The starting design was a 123-residue nanobody, modelled against the helices of a tetratricopeptide repeat protein from Actinomycetes with all three of its binding loops in contact. Every structure and outcome here was predicted by computer, and none was measured.

The target: MGILEEYERGKLFFEYGDYITAAKILEPVVAESPDDVAPRLMLARAYYHSAQLRKSERELRLILDHDPAEHYAHLMLGRCLQRQSRHDEAQPHLRIAQAMGI

The starting nanobody: EVQLLESGGGEVQPGGSLRLSCAASGFNISNFDMSWYRQAPGKQREWVSTIYSFAGPRYAESVKGRFTISRDNAKNTLYLQMSSLRAEDTAVYYCATDDDFLFILSFDPKKYWGQGTLVTVKP

A model of the two together, with the target as the first chain:
């Protein structure tokens, strides 16, 4: 099964709101292409929307390790931390996203 | 804010060439899948091509071998090089990101679209 075909399948489940299945499909895609932001961000979104907040946070921090200026990863990480009641930790990320207009 | 601005459309003779550009702002295009779509008069919008960050590009069968998708990450700009143009390629061309800036809290993911640029291939 091709990595691109699995990526597109994971996106399809995400679009239908099956975030748990989307995450399961996307995990091996991310493992095979670990430095690529697009699949990792999709995985982080699937975890976020299925309330797997610690897993989402881990993936978002990996994105920011690779691209520290990724504004949507900062926004999502900030929101992820808020959902975990970690407001002081969320604030710097939300400020970075806000400074870039999001 | 996210903005996509297409340009480079115009009139061309059959067999001619055009290069379309899509200037993006508000996000880094290298981090996302970027696509071209087109819509001919009276028809539904159809997919043309997608460029991925981690894989080679994909093309609709009707344009394979004639169109090339590319990007310049330093200019944050997506391109579509079109050659061997035919009358059936006449359409408004749109660039899009499949995973738009609204994904953070969205339960209904949406494509983000530009305004489009018209390509007319003369009969």
């Amino acid at each position: 099964m091709g990595i691109l075909e699995e990526y597109e399948r994971g996106k399809l489940f995400f679009e239908y709101g099956d975030y748990i299945t989307a995450a399961k499909i996307l995990e091996p895609v991310v493992a095979e292409s670990p430095d690529d932001v697009a699949p990792r961000l999709m995985l982080a979104r699937a975890y976020y929307h299925s309330a797997q907040l610690r897993k989402s946070e881990r993936e978002l921090r990996l994105i920011l390790d690779h691209d520290p200026a990724e504004h949507y990863a900062h926004l999502m990480l900030g929101r992820c931390l808020q959902r975990q009641s970690r407001h002081d930790e969320a604030q710097p990320h939300l400020r970075i996203a806000q400074a870039m207009g999001i | 804010e996210v903005q996509l601005l297409e340009s480079g459309g115009g009139e061309v003779q059959p067999g001619g060439s055009l290069r379309l550009s899509c200037a993006a702002s508000g996000f880094n295009i290298s981090n996302f899948d970027m696509s071209w779509y087109r819509q001919a008069p009276g028809k539904q919008r159809e997919w043309v091509s997608t460029i991925y960050s981690f894989a080679g590009p994909r093309y609709a069968e009707s344009v394979k071998g004639r169109f090339t998708i590319s990007r310049d990450n330093a200019k944050n700009t997506l391109y579509l090089q079109m050659s061997s143009l035919r009358a059936e390629d006449t359409a408004v061309y749109y660039c899009a990101t499949d995973d738009d800036f609204l994904f953070i809290l969205s339960f209904d993911p949406k494509k983000y679209w530009g305004q489009g640029t018209l390509v007319t291939v003369k009969p």

Residues are numbered sequentially along each chain, with no antibody scheme. In CDR1, the binder's Phe32 lay against target Leu41 and Tyr72, while its Asp33 paired with target Lys11. CDR2 set Tyr52 and Phe54 on the target's first helix. CDR3 supplied a salt bridge from Asp99 to target Arg45, and rested Phe101 and Ile104 on target Tyr72 and Met76, respectively. Each variant was made from the best design so far, called the working design.

The first swap, Arg58Trp, replaced a CDR2 arginine that leaned on target Leu4. The variant showed poorer predicted binding and was dropped. It could not be placed reliably on the target, so its contacts offered no explanation.

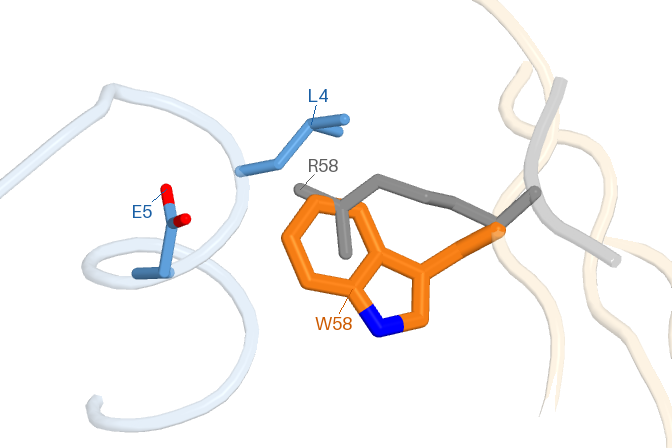
Arg58Trp is shown with the old side chain in gray, the new one in orange, and target Leu4 and Glu5 in blue. Each close-up shows one of several predicted models, with close polar atoms joined by dashes; the text follows the consensus of the predictions, so the two can differ.

Leu105Pro changed a CDR3 leucine that only grazed target Arg79. Against the target, this variant was predicted to perform about on par with the working design, and the leucine stayed. Proline grazed the same arginine, suggesting that this side chain contributed little in that pose.

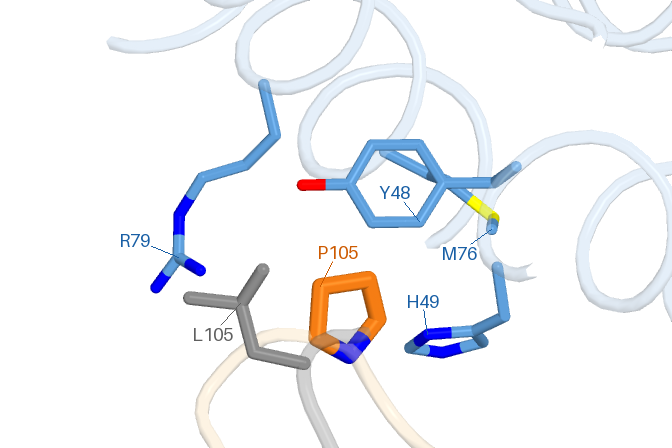
Leu105Pro is shown with target Tyr48, His49, Met76 and Arg79.

Pro109Gln altered a CDR3 residue with no lasting target contact. Introduced into the binder, it left the computed affinity roughly unchanged and was not kept. The variant's pose was too uncertain to say what the glutamine did.

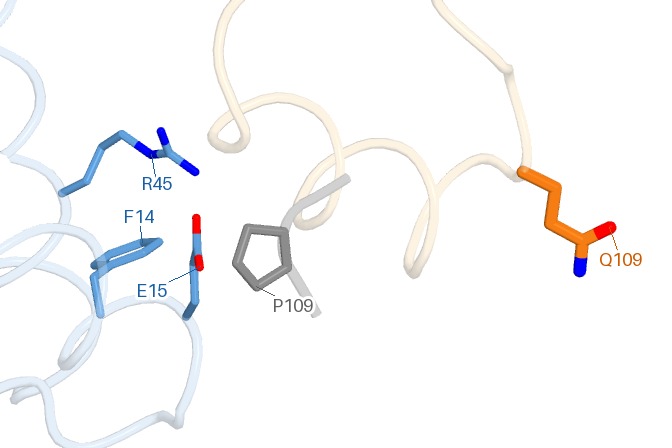
Pro109Gln is laid onto the earlier design's pose, with target Phe14, Glu15 and Arg45.

Phe103Asp put a charge in place of a CDR3 ring that had no steady partner on the target. With this swap, the binder was expected to outperform the working design, and it took over that role. The aspartate merely brushed target Leu75, so direct contacts hardly explained the gain. Removing an unused hydrophobic group may have suited the loop.

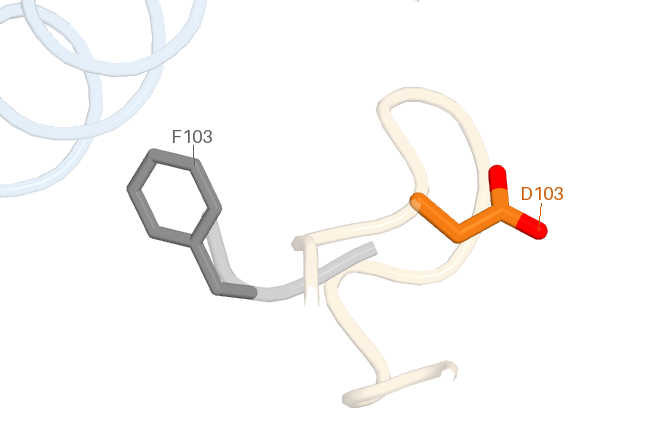
Phe103Asp is shown with the old binder laid onto the new pose and no target residue close enough to draw.

Phe54Asn exchanged the CDR2 ring nestled among target Ile3, Leu4, Tyr7, Asp36 and Pro39. Predicted recognition of the target was far poorer than in the working design, so Phe54 stayed. No dependable pose emerged, but a small polar side chain probably could not cover this largely hydrophobic patch.

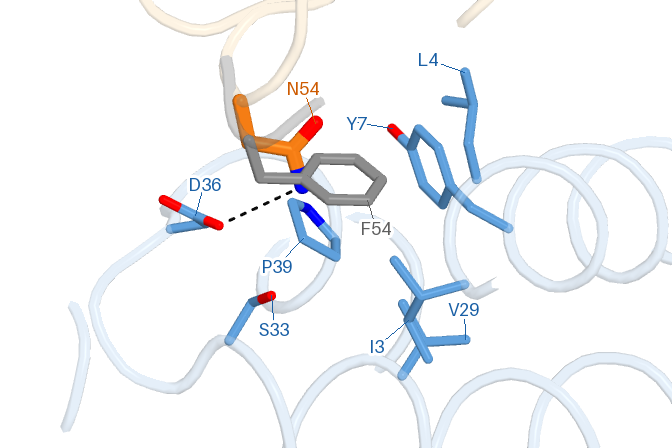
Phe54Asn is shown with target residues including Ile3, Leu4, Tyr7, Asp36 and Pro39.

Phe32Tyr added a hydroxyl to the CDR1 ring, which by then touched target Leu41, Glu70 and Tyr72. The variant showed far better predicted binding and became the working design. Tyrosine still lay against Leu41 and Glu70, and now gave the glutamate a hydrogen bond, the likely source of the gain. Elsewhere, binder Ser53 picked up a hydrogen bond to target Asp36.

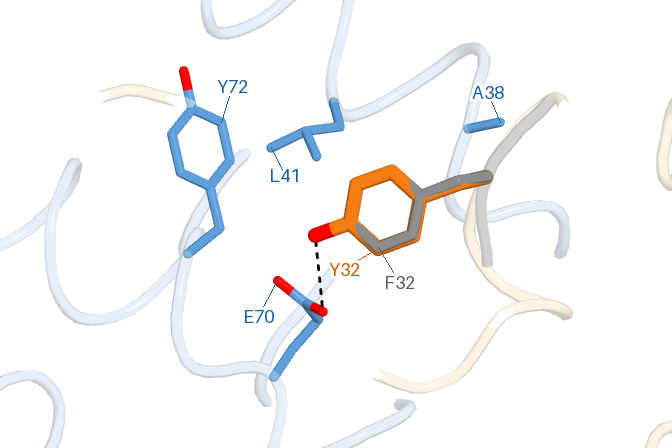
Phe32Tyr is shown with target Ala38, Leu41, Glu70 and Tyr72.

Phe101Pro replaced a CDR3 ring that now only skimmed target Tyr72. In the predictions, this variant performed worse than the working design and was set aside. Proline settled against Tyr72, but the pose shifted: binder Asp99 traded target Lys11 for Arg45, and binder Ile104 left target Leu75 and Ala97. Proline's restricted backbone may have fitted poorly with the rest of the loop as it then stood.

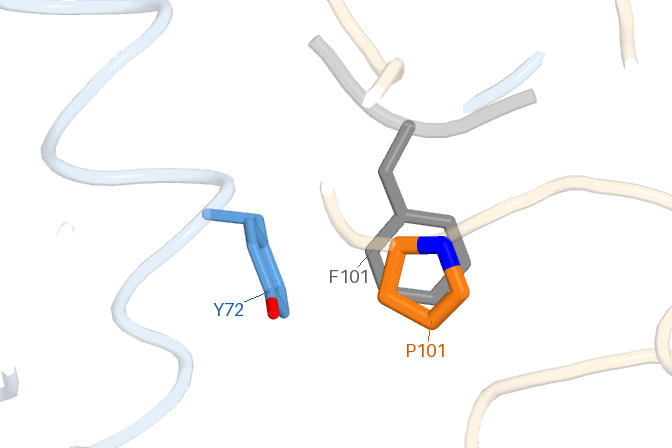
Phe101Pro is shown with target Tyr72.

Asn28Arg, Tyr32Phe and Asp99Glu came together. Asn28 had brushed target Asp67, Tyr32 had held target Leu41 and Glu70, and Asp99 had paired with target Lys11 while touching Met42. The combination severely compromised the computed affinity and was discarded. In a shifted pose, Arg28 and Glu99 formed salt bridges to target Asp67 and Arg45, respectively, but Phe32 could not hydrogen-bond to Glu70. That loss was a plausible cause, though this variant alone could not assign blame.

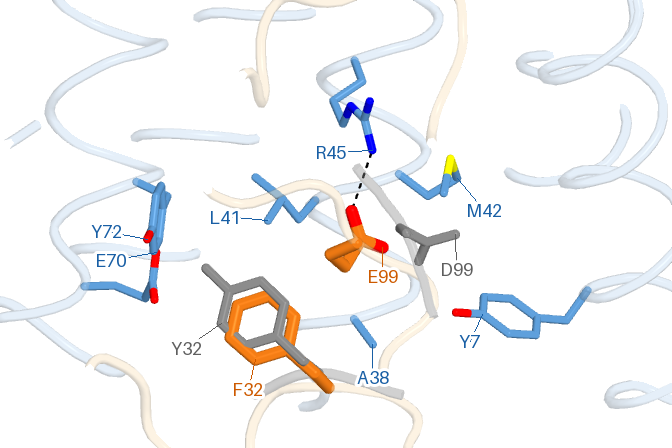
Tyr32Phe and Asp99Glu are shown with target residues including Leu41, Met42, Arg45 and Glu70.

Phe101Pro, Leu102Ala and Phe107Gly trimmed three bulky CDR3 side chains. On the target, Phe101 had skimmed Tyr72, Leu102 had rested on Tyr72 and Leu75, and Phe107 had leaned on Arg79. With these swaps, the binder was predicted to outdo the working design, and all three were carried forward.

The pose moved, bringing Pro101 against target Tyr72 with Ala102 just touching it, while the backbone of Gly107 hydrogen-bonded to target Tyr19 and His49. Since Pro101 alone had been a setback, its smaller neighbors may have let the loop take a shape that accommodated it.

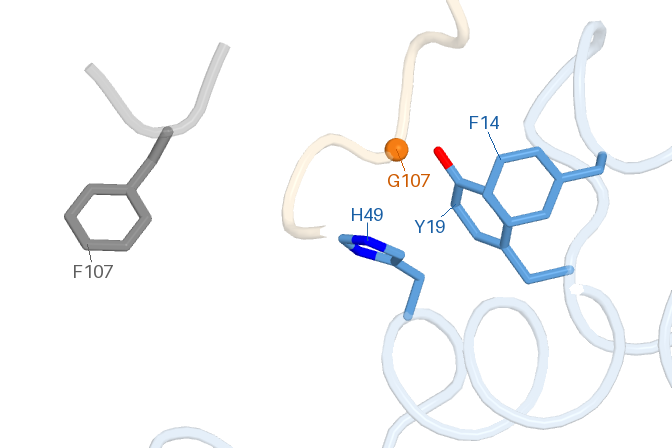
Phe107Gly is shown with target Phe14, Tyr19 and His49, the old binder laid onto the new pose.

Asp98Thr, Leu105Gly and Ser106Arg also fell in CDR3. Asp98 had formed a salt bridge with target Lys11, and Leu105 had covered target Leu75, Met76 and Arg79. The backbones of Leu105 and Ser106 had bonded to target His49, the latter also to Arg45. Modelled recognition was far poorer than in the working design, and the set was rejected.

Thr98 and Gly105 made only glancing contacts, and Arg106 found no steady partner. Lost packing and polar bonds probably outweighed a new salt bridge from binder Asp103 to target Arg45, though the swaps' separate shares were unknown.

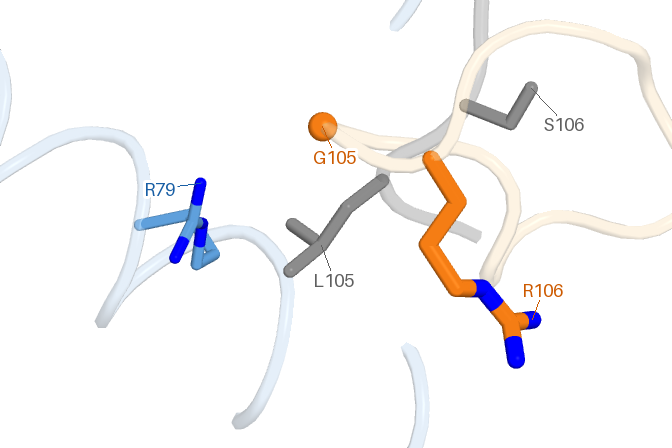
Leu105Gly and Ser106Arg are shown with target Arg79, the old binder laid onto the new pose.

Asp103Ile replaced an aspartate in faint contact with target Arg45. The variant showed poorer predicted binding, so Asp103 remained. Isoleucine made the same faint contact, leaving no visible cause. Together with the earlier phenylalanine, it suggested that this peripheral position preferred a charged or polar group to a greasy one.

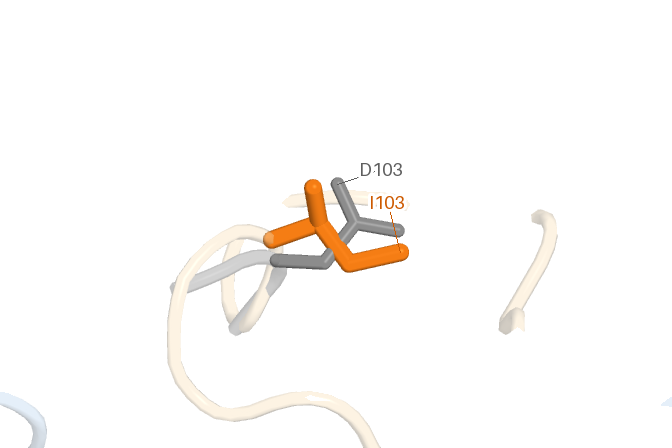
Asp103Ile is shown with no target residue near enough to draw.

Ile104Phe enlarged a side chain seated among target Leu41, Arg45, Tyr72 and Met76, at a position whose backbone bonded to Arg45. The variant was predicted to perform far worse than the working design and was dropped. The ring touched the same residues, but binder positions 104 and 106 both lost their backbone hydrogen bonds to Arg45. Its bulk may have propped the loop away from the helix.

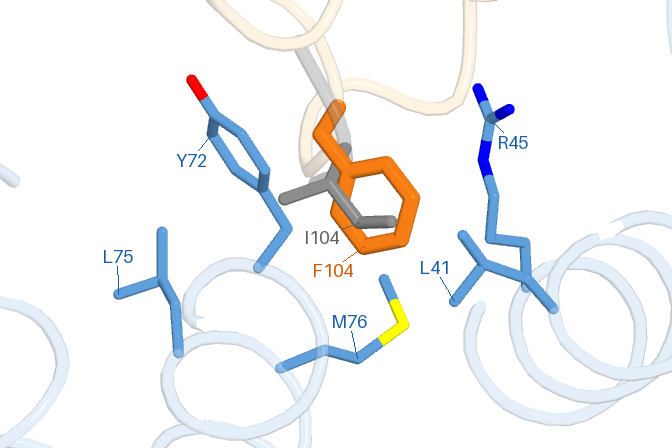
Ile104Phe is shown with target Leu41, Arg45, Tyr72, Leu75 and Met76.

Arg58Ala, Ile104Val and Pro109Gln were tried as a set. Arg58 had touched target Leu4 and paired with Glu5, Ile104 had filled the site just described, and Pro109 had come to rest on target Phe14 and Glu15. Together they gave about the same computed affinity, and the working design stood.

Ala58 lost steady contact, while Gln109 moved to target Lys11 and Met42. Val104 no longer reached target Met76 but kept its other contacts, including the backbone bond. A compact branched residue therefore seemed tolerable there, although gains and losses could have cancelled.

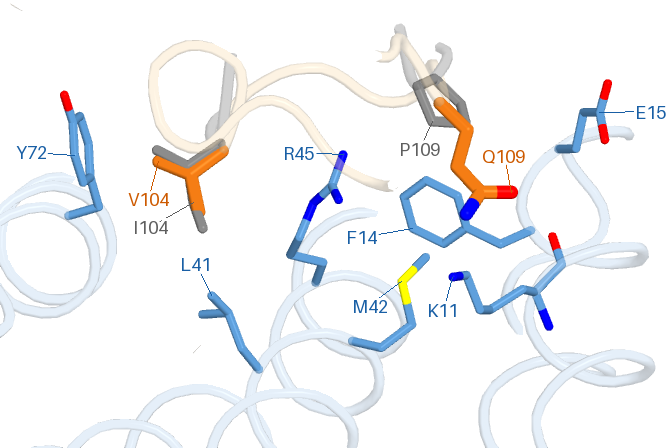
Ile104Val and Pro109Gln are shown with target residues including Lys11, Phe14, Leu41, Met42 and Arg45.

Tyr32His changed the ring that lay on target Leu41 and hydrogen-bonded to Glu70. The working design was expected to be the better binder by a wide margin, and it was retained. Histidine only grazed target Tyr72, and binder Asn28 and Asn31 lost their bonds to target Asp67. Although histidine can donate a hydrogen bond, it probably lacked tyrosine's reach.

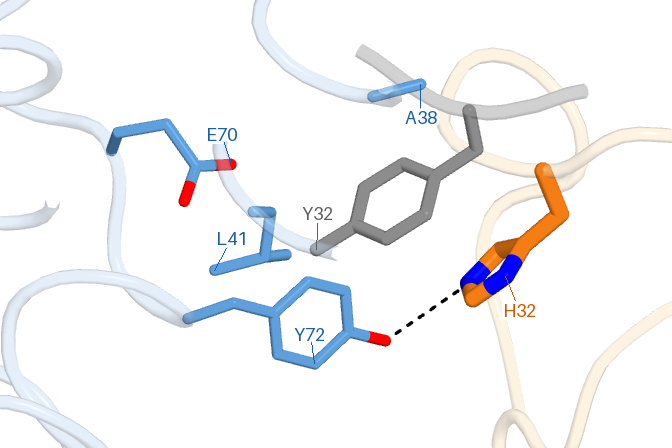
Tyr32His is shown with target Ala38, Leu41, Glu70 and Tyr72.

Tyr32Phe, this time alone, removed just the hydroxyl that met target Glu70. Predicted recognition fell far below that of the working design, and Tyr32 stayed. The phenylalanine rested on target Tyr72 instead of Leu41 and Glu70, and polar contacts were lost in all three loops. The hydroxyl appeared to help position the wider interface.

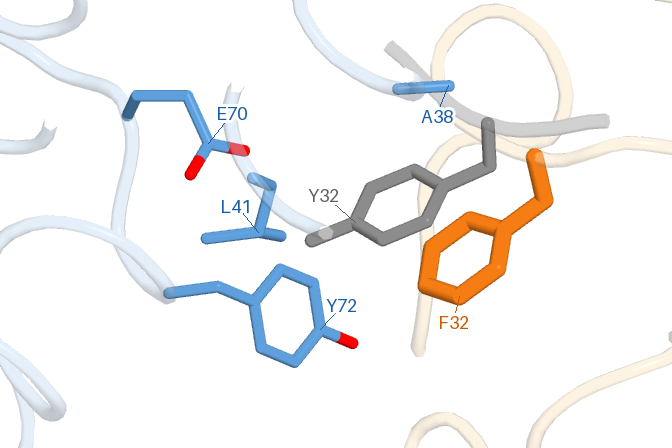
Tyr32Phe is shown with target Ala38, Leu41, Glu70 and Tyr72.

Pro101Phe restored the original ring where proline sat against target Tyr72. The variant showed far poorer modelled binding and was discarded. Phenylalanine also lay on Tyr72, but binder Asp99, Ile104 and Ser106 lost their respective contacts with target Lys11, Leu41 and His49. Proline probably supported the shape of the trimmed loop, even though it had not suited the bulkier one.

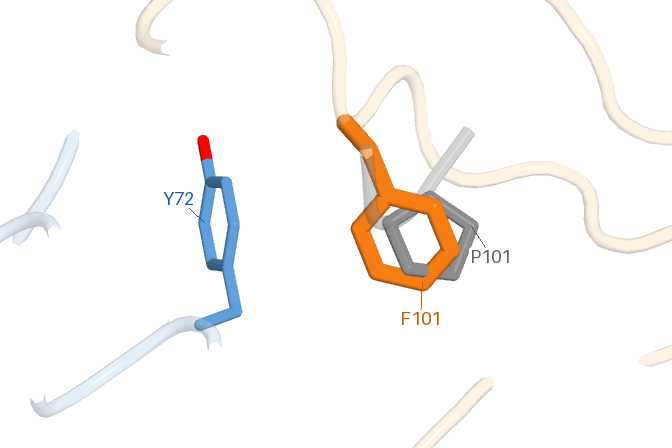
Pro101Phe is shown with target Tyr72.

Phe54Tyr added a hydroxyl to the ring surrounded by target Ile3, Leu4, Tyr7, Ser33, Asp36 and Pro39. This variant was predicted to perform worse than the working design and was not kept. Tyrosine retained all those neighbors except Ser33, but binder Asp33 and Tyr52 no longer nestled against target Tyr7, and Asp33 lost its salt bridge to target Lys11. Making room for the hydroxyl may have disturbed them.

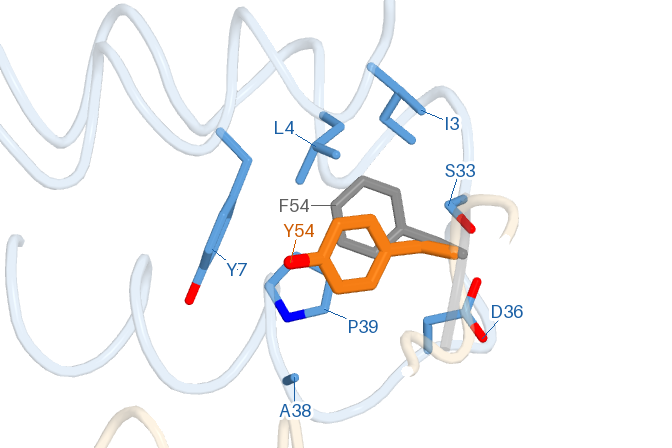
Phe54Tyr is shown with target residues including Ile3, Leu4, Tyr7, Ser33, Asp36 and Pro39.

The best design overall carried Phe32Tyr, Phe101Pro, Leu102Ala, Phe103Asp and Phe107Gly. Its predicted binding was far better than that of the start, and its interface was modelled with confidence.

Its sequence: EVQLLESGGGEVQPGGSLRLSCAASGFNISNYDMSWYRQAPGKQREWVSTIYSFAGPRYAESVKGRFTISRDNAKNTLYLQMSSLRAEDTAVYYCATDDDPADILSGDPKKYWGQGTLVTVKP

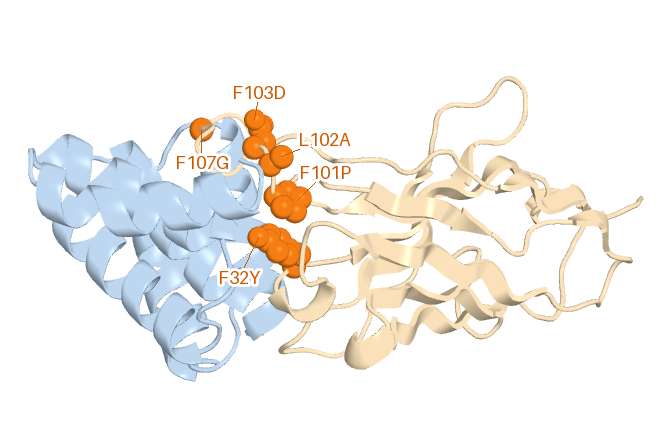
The whole final complex is shown with the target in pale blue, the binder in pale orange, and side chains that differ from the start as orange spheres.

For this target, the predictions favored two distinct aromatic anchors on the binder: tyrosine at 32, able to lie on target Leu41 and hydrogen-bond to Glu70, and phenylalanine at 54, on the hydrophobic patch around target Leu4 and Tyr7. In CDR3, they favored a compact branched side chain at 104, aspartate at 103, and proline at 101 when accompanied by small residues at 102 and 107. That loop offered its backbone to target Tyr19, Arg45 and His49, and laid Leu105 across target Leu75, Met76 and Arg79. Binder aspartates at 33, 98 and 99 met the positive charge of target Lys11.

The predictions argued against phenylalanine or histidine at 32, added polarity at 54, large rings at 58 or 104, hydrophobic residues at 103, and changes that stripped CDR3 of its backbone hydrogen bonds to target Arg45 and His49.